Interviewer: The target is a DUF4157 domain-containing protein, with this sequence: MVIWESFARLLAKKVLGLLAREYMEYEGEKVEILFVRRLIPGWAWAQTWGRVILVRADHGDENSLNFLLRHEVVHVRQWKKYGFFFPFAYLFSSVKAFLSGKHPYYDNEFEAEAYKRG

The starting minibinder is: QSLFERLAEKFSAQLSPEEREEQARRARELGEETGNERLLALVDEFEAENTPVALMRLFAETESERRRQ

Designer: Every structure and binding outcome here is a computed prediction, not a measurement.

Interviewer: The first trial changes binder Ala60 to Ser, in helix 4, where the alanine rests against target Asp58. What happens?

Designer: It is predicted to strengthen binding, and this becomes the parent sequence. Serine hydrogen-bonds to the backbone of target Ala57, Asp58 and Gly60. A small hydroxyl probably suits this loop, reaching its polar backbone without crowding it.

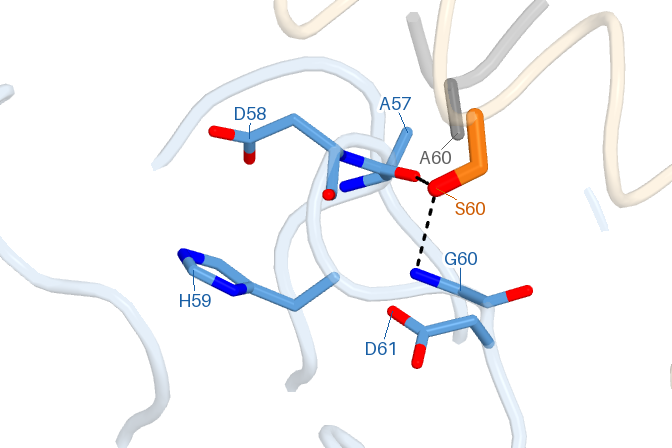
Ala60 to Ser beside target Ala57 through Asp61, with the old side chain gray, the new one orange and target residues blue. Dashes in these pictures mark polar contacts in a single prediction; some don't hold up in repeat predictions, and the text doesn't count them.

Interviewer: What about Ser64 to Ala, a helical turn along, where serine only grazes target Asp58?

Designer: Another predicted gain, also kept. Alanine has just as little contact, so that doesn't explain it. Its preference for helices may steady helix 4.

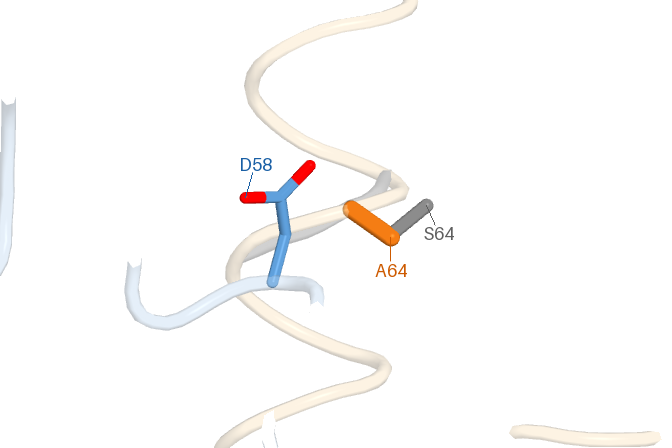
Ser64 to Ala near target Asp58.

Interviewer: Glu63, on the same helix, forms a salt bridge with target Arg37 and touches Ala57 and Asp58. How does Glu63 to Met fare?

Designer: It is far inferior by the score. Methionine lies against the same residues but cannot pair with arginine's charge, which may matter in this parent sequence.

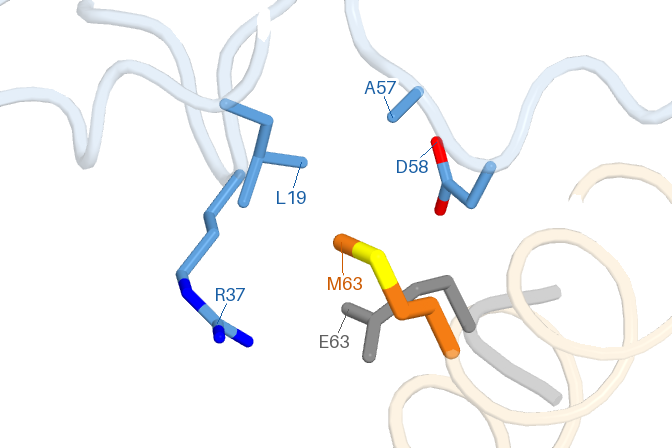
Glu63 to Met among target Leu19, Arg37, Ala57 and Asp58.

Interviewer: And Glu63 to Gln, replacing that salt-bridging residue with its neutral counterpart?

Designer: Also a large predicted loss. Glutamine keeps only the contact with target Asp58. Since the shape is so similar, the missing charge is the likely cause.

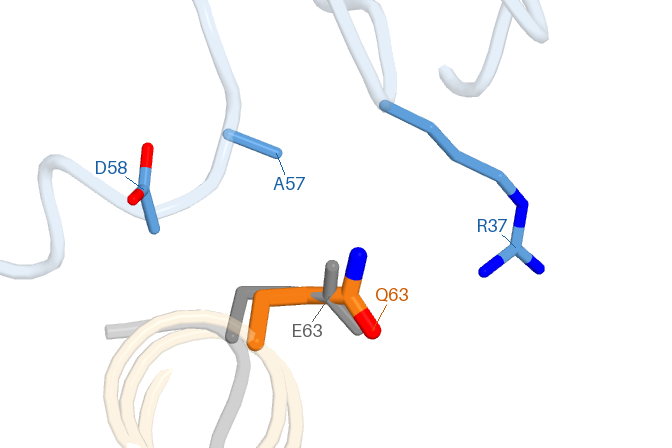
Glu63 to Gln beside target Arg37, Ala57 and Asp58.

Interviewer: Next come Leu3 to Val, Arg6 to Tyr and Glu63 to Met together. In helix 1, Leu3 touches target Glu22, Met24 and Ile33, and Arg6 forms a salt bridge with Glu22.

Designer: They are predicted to weaken binding greatly, and no reliable pose emerges. Both side chains lose the charges behind their salt bridges, but the blame cannot be apportioned.

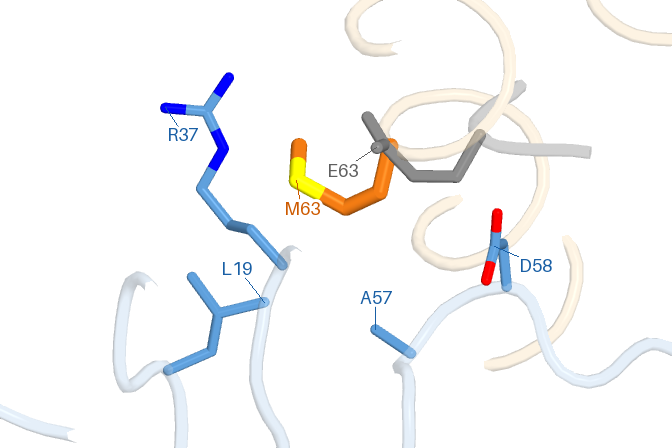
Glu63 to Met, one of this trial's changes, with target Leu19, Arg37, Ala57 and Asp58.

Interviewer: Binder Gln14 hydrogen-bonds to the backbone of target Leu19. What does Gln14 to Leu do?

Designer: It brings a large predicted loss. Leucine hardly reaches that residue and has no polar group to offer. This edge of the strand seems to favor a hydrogen-bonding partner.

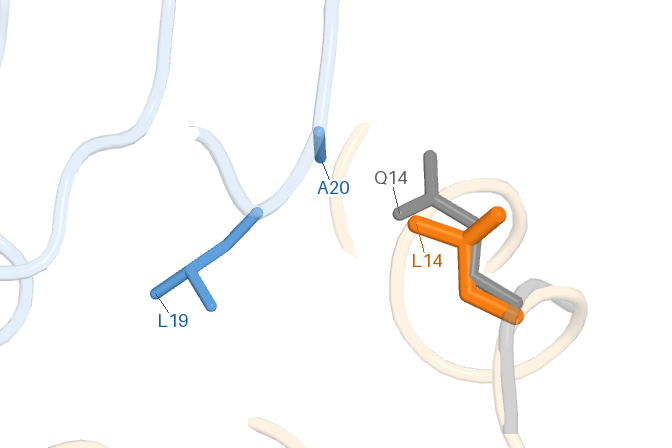
Gln14 to Leu near target Leu19 and Ala20.

Interviewer: What about Ser60 to Leu, where serine bonds to the target's loop backbone?

Designer: That is far inferior by the score, and the binder's placement becomes uncertain. Leucine lacks the hydroxyl and is probably too bulky for so close an approach.

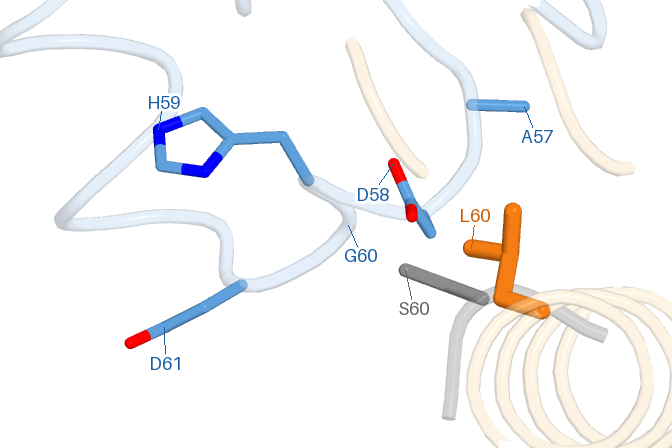
Ser60 to Leu against target Ala57 through Asp61.

Interviewer: Suppose Arg6 to Tyr is paired with Glu63 to Met, at the salt bridges to target Glu22 and Arg37?

Designer: Predicted binding falls sharply, again without a dependable pose. The earlier triple change evidently didn't need Val3 to fare badly. Met63 alone is already costly, so tyrosine's share is unclear.

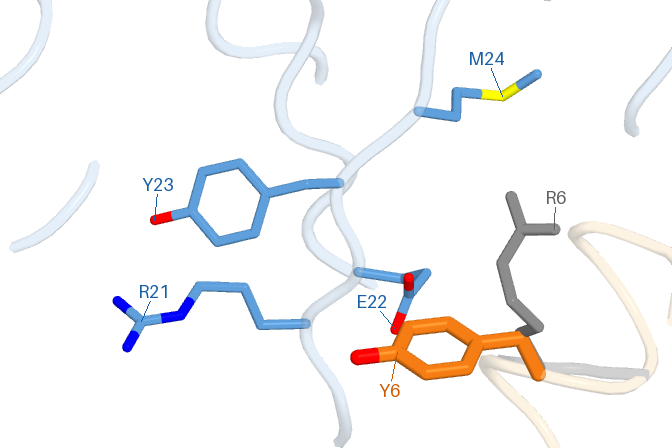
Arg6 to Tyr, laid onto the earlier design's pose, with target Arg21 through Met24.

Interviewer: And Leu3 to Val with Glu63 to Met, altering the contacts around target Met24 and Arg37?

Designer: A large predicted loss. Valine settles against target Met24, Tyr26, Leu65 and Leu69, a plausible hydrophobic site, but this apparently doesn't offset what Met63 costs here.

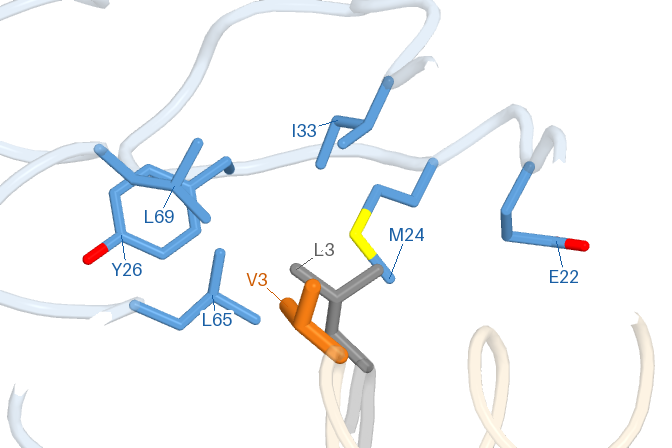
Leu3 to Val among target Glu22, Met24, Tyr26, Ile33, Leu65 and Leu69.

Interviewer: In helix 1, Phe11 lies against target Leu19 and Phe35. How does Phe11 to Leu compare?

Designer: It is inferior by the score, though less drastically. Leucine merely brushes target Leu19 and Ala20 and misses Phe35. The larger ring probably fills this hydrophobic space better.

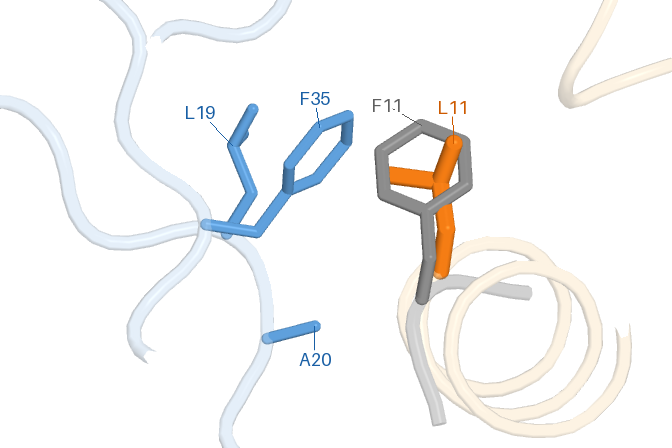
Phe11 to Leu near target Leu19, Ala20 and Phe35.

Interviewer: Now take Gln14 to Arg with Arg67 to Lys. Gln14 bonds to target Leu19's backbone, while Arg67, on helix 4, touches target Arg56 and Asp58.

Designer: The pair is predicted to weaken binding substantially. Lys67 gains a salt bridge to target Asp58 and a hydrogen bond to Arg37's backbone, but remains near the positive Arg56. Arg14 touches target Leu19 without the hydrogen bond. That echoes Leu14, although neither change is isolated.

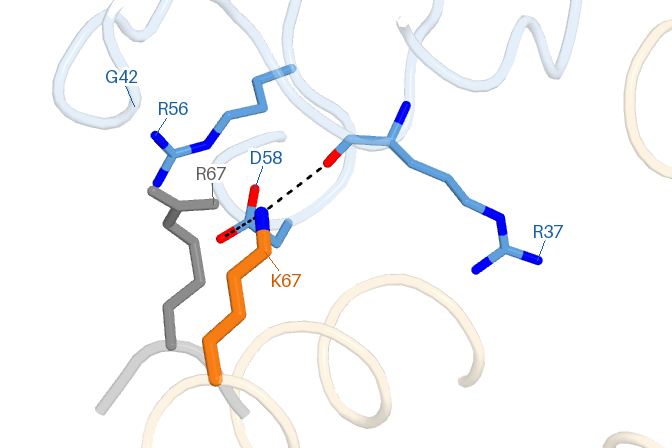
Arg67 to Lys among target Arg37, Gly42, Arg56 and Asp58.

Interviewer: What about Leu3 to Val, Leu15 to Arg and Glu63 to Met? Leu3 and Glu63 still sit by target Met24 and Arg37, and Leu15, in a loop, has no lasting target contact.

Designer: This is superior by the score and becomes the parent sequence. Val3 occupies the hydrophobic site seen before, and Met63 lies against target Arg37, Ala57 and Asp58. Arg15 is the only difference from the earlier Val3 and Met63 pair, so it makes the difference in this combination. It scarcely touches target Leu19, and the contacts don't explain why it helps. Gln14's backbone bond also disappears, so neither that nor the salt bridge to Arg37 is indispensable.

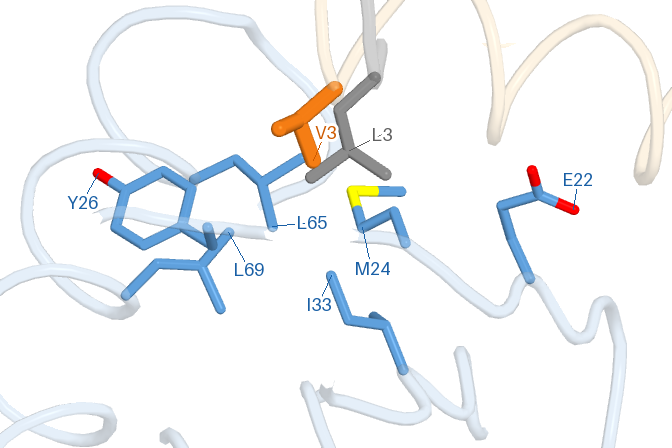
Leu3 to Val, one of this trial's changes, with target Glu22, Met24, Tyr26, Ile33, Leu65 and Leu69.

Interviewer: Arg6 now pairs with target Glu22, touches Met24 and bonds to Tyr23's backbone. What does Arg6 to Tyr do alone?

Designer: It gives a large predicted loss and no trustworthy pose. A stiff aromatic ring may fit this strand poorly compared with a flexible polar side chain.

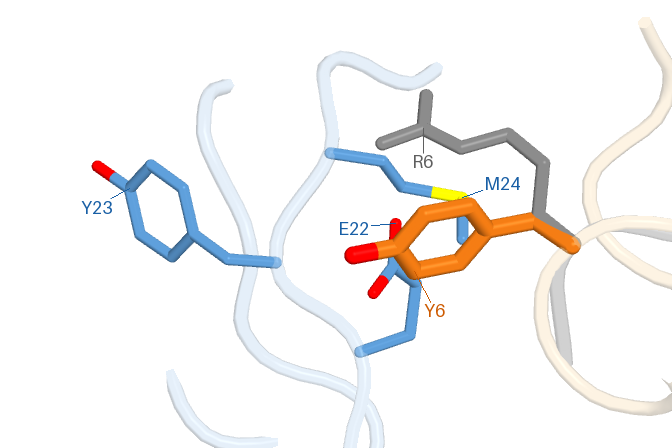
Arg6 to Tyr, laid onto the earlier design's pose, beside target Glu22, Tyr23 and Met24.

Interviewer: And Ser2 to Thr, in the loop before helix 1, where serine just brushes target Glu62?

Designer: Predicted binding is essentially unchanged, and Ser2 stays. Threonine is similarly peripheral, so its extra methyl probably has little to act on.

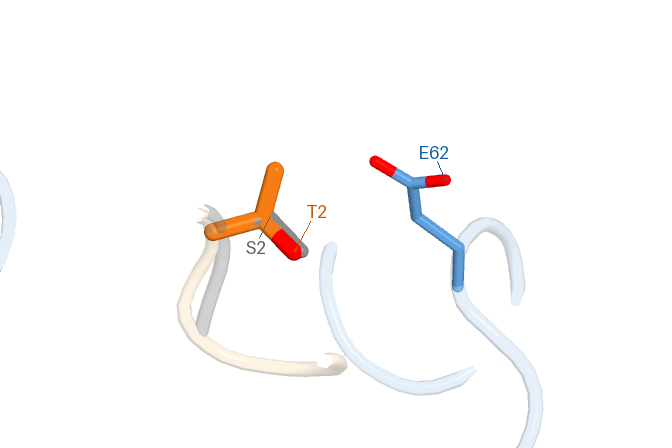
Ser2 to Thr near target Glu62.

Interviewer: Next is Phe4 to Gly with Arg6 to Gln. Phe4 contacts target Gly60, Asp61, Glu62 and Leu65, and Arg6 holds the strand from Glu22 to Met24.

Designer: Together they are predicted to strengthen binding, and both are carried forward. Target Asn66 now hydrogen-bonds to Ser2 and to the backbone of Val3 and Gly4. Gln6 touches target Met24 without a salt bridge. Removing the ring may let the start of helix 1 approach Asn66, but neither change is tested alone.

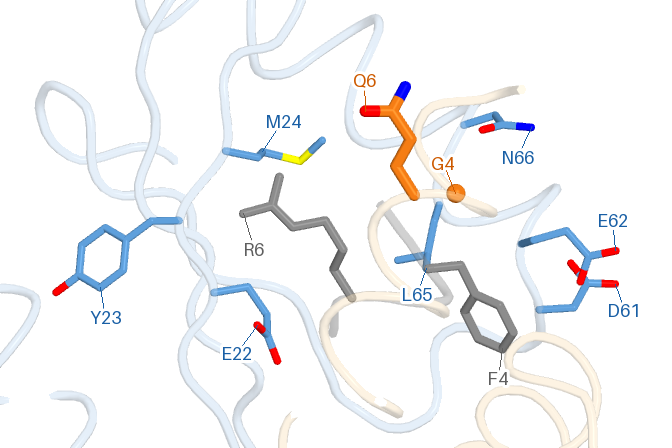
Phe4 to Gly and Arg6 to Gln, with target Glu22, Tyr23, Met24, Asp61, Glu62, Leu65 and Asn66.

Interviewer: With Ser2 now bonded to target Asn66, how does Ser2 to Tyr fare?

Designer: It is far inferior by the score. The binder adopts a different pose, with Tyr2 against target Leu68, His71 and Tyr115. The ring may not fit where serine does.

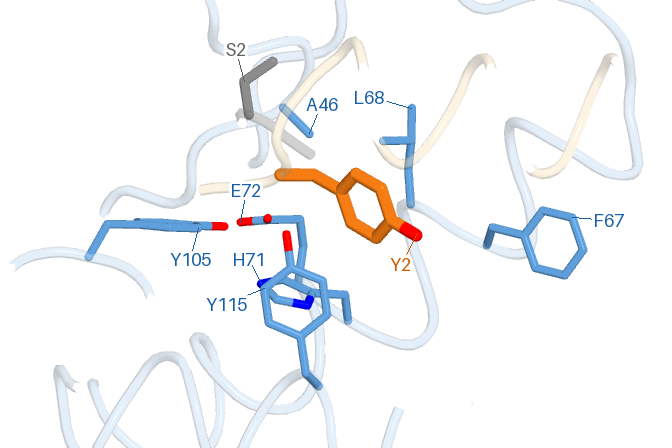
Ser2 to Tyr, with the old binder laid onto the new pose, near target Ala46, Leu68, His71, Glu72 and Tyr115.

Interviewer: What about Leu7 to Trp with Phe59 to Ile? Leu7, in helix 1, nestles among target Glu22, Met24, Ile33, Leu65 and Leu69. Phe59, in helix 4, covers target Leu19 and Ala57.

Designer: A large predicted loss, with no clear placement. Tryptophan may overfill its site, or isoleucine may cover too little. Either could be responsible.

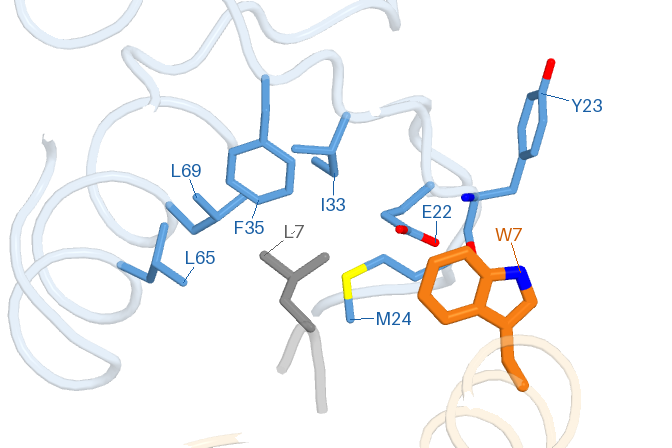
Leu7 to Trp, laid onto the earlier design's pose, among target Glu22, Met24, Ile33, Phe35, Leu65 and Leu69.

Interviewer: Then consider Lys10 to Arg with Ser60 to Asn. Lys10, in helix 1, bonds to target Tyr23's backbone and touches Met24. Ser60 bonds to the backbone of target Ala57, His59 and Gly60.

Designer: They are predicted to weaken binding markedly. Arg10 preserves lysine's contacts, while Asn60 bonds to target Ala57 and Asp58 instead, and binder Met56 loses target Phe35 and His59. Asparagine's extra size is the likelier cause, though that is an inference from a paired change.

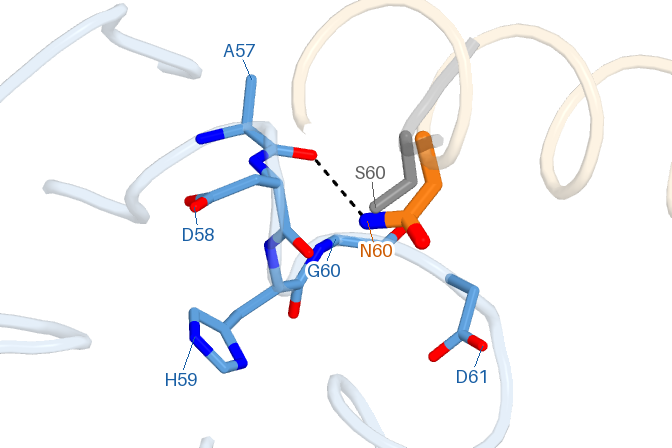
Ser60 to Asn beside target Ala57 through Asp61.

Interviewer: And Ser60 to Trp, at those same backbone bonds?

Designer: Far inferior by the score. Tryptophan reaches target Phe35 and Leu65, but the pose shifts, Ser2 loses target Asn66, and Val3 leaves Met24 and Tyr26. Its bulk probably dislodges the binder.

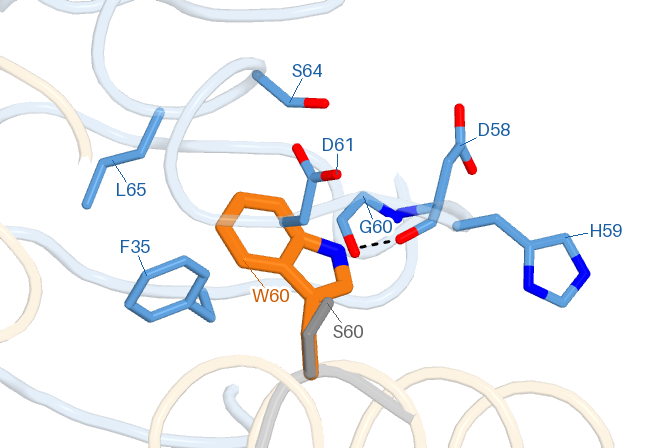
Ser60 to Trp, with the old binder laid onto the new pose, near target Phe35, Asp58 through Asp61, and Leu65.

Interviewer: Which design comes out best overall?

Designer: The parent sequence from the Gly4 and Gln6 trial: QSVGEQLAEKFSAQRSPEEREEQARRARELGEETGNERLLALVDEFEAENTPVALMRLFSETMAERRRQ

It also carries Val3, Arg15, Ser60, Met63 and Ala64. It is far superior to the start by the score, with a confidently predicted interface.

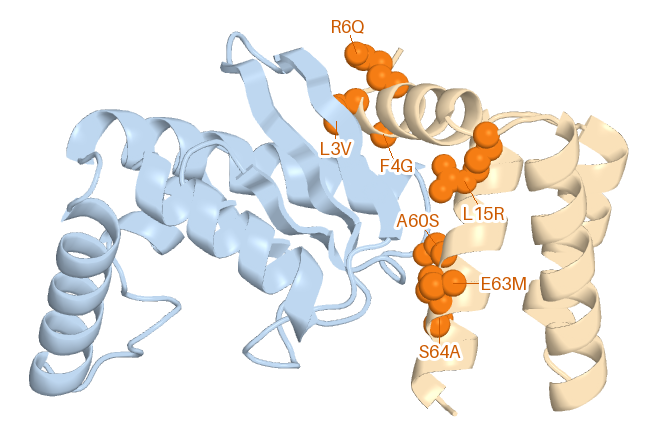
The final complex, target pale blue and binder pale orange, with side chains that differ from the start as orange spheres.

Interviewer: What does this target want from a binder?

Designer: The predictions favor helices 1 and 4 bringing modest hydrophobic side chains and well-placed hydrogen bonds. Binder Val3 and Leu7 fill the patch around target Met24 and Leu69, Met56 meets target Phe35, and Phe59 and Met63 cover target Leu19 and Ala57. Phenylalanine is preferred to leucine at position 11.

On the polar side, they favor serine at 60 for the target's loop backbone, and Ser2 with Gly4 beside target Asn66. Binder Lys10 and Gln14 bond to the strand's backbone, while Arg57 and Arg67 pair with target Glu62 and Asp58. Alanine suits position 64.

They disfavor anything bulkier than serine at 60, tyrosine at 2 or 6, and leucine at 14. Removing Glu63's charge is costly on its own, and is favored only in the company of Val3 and Arg15.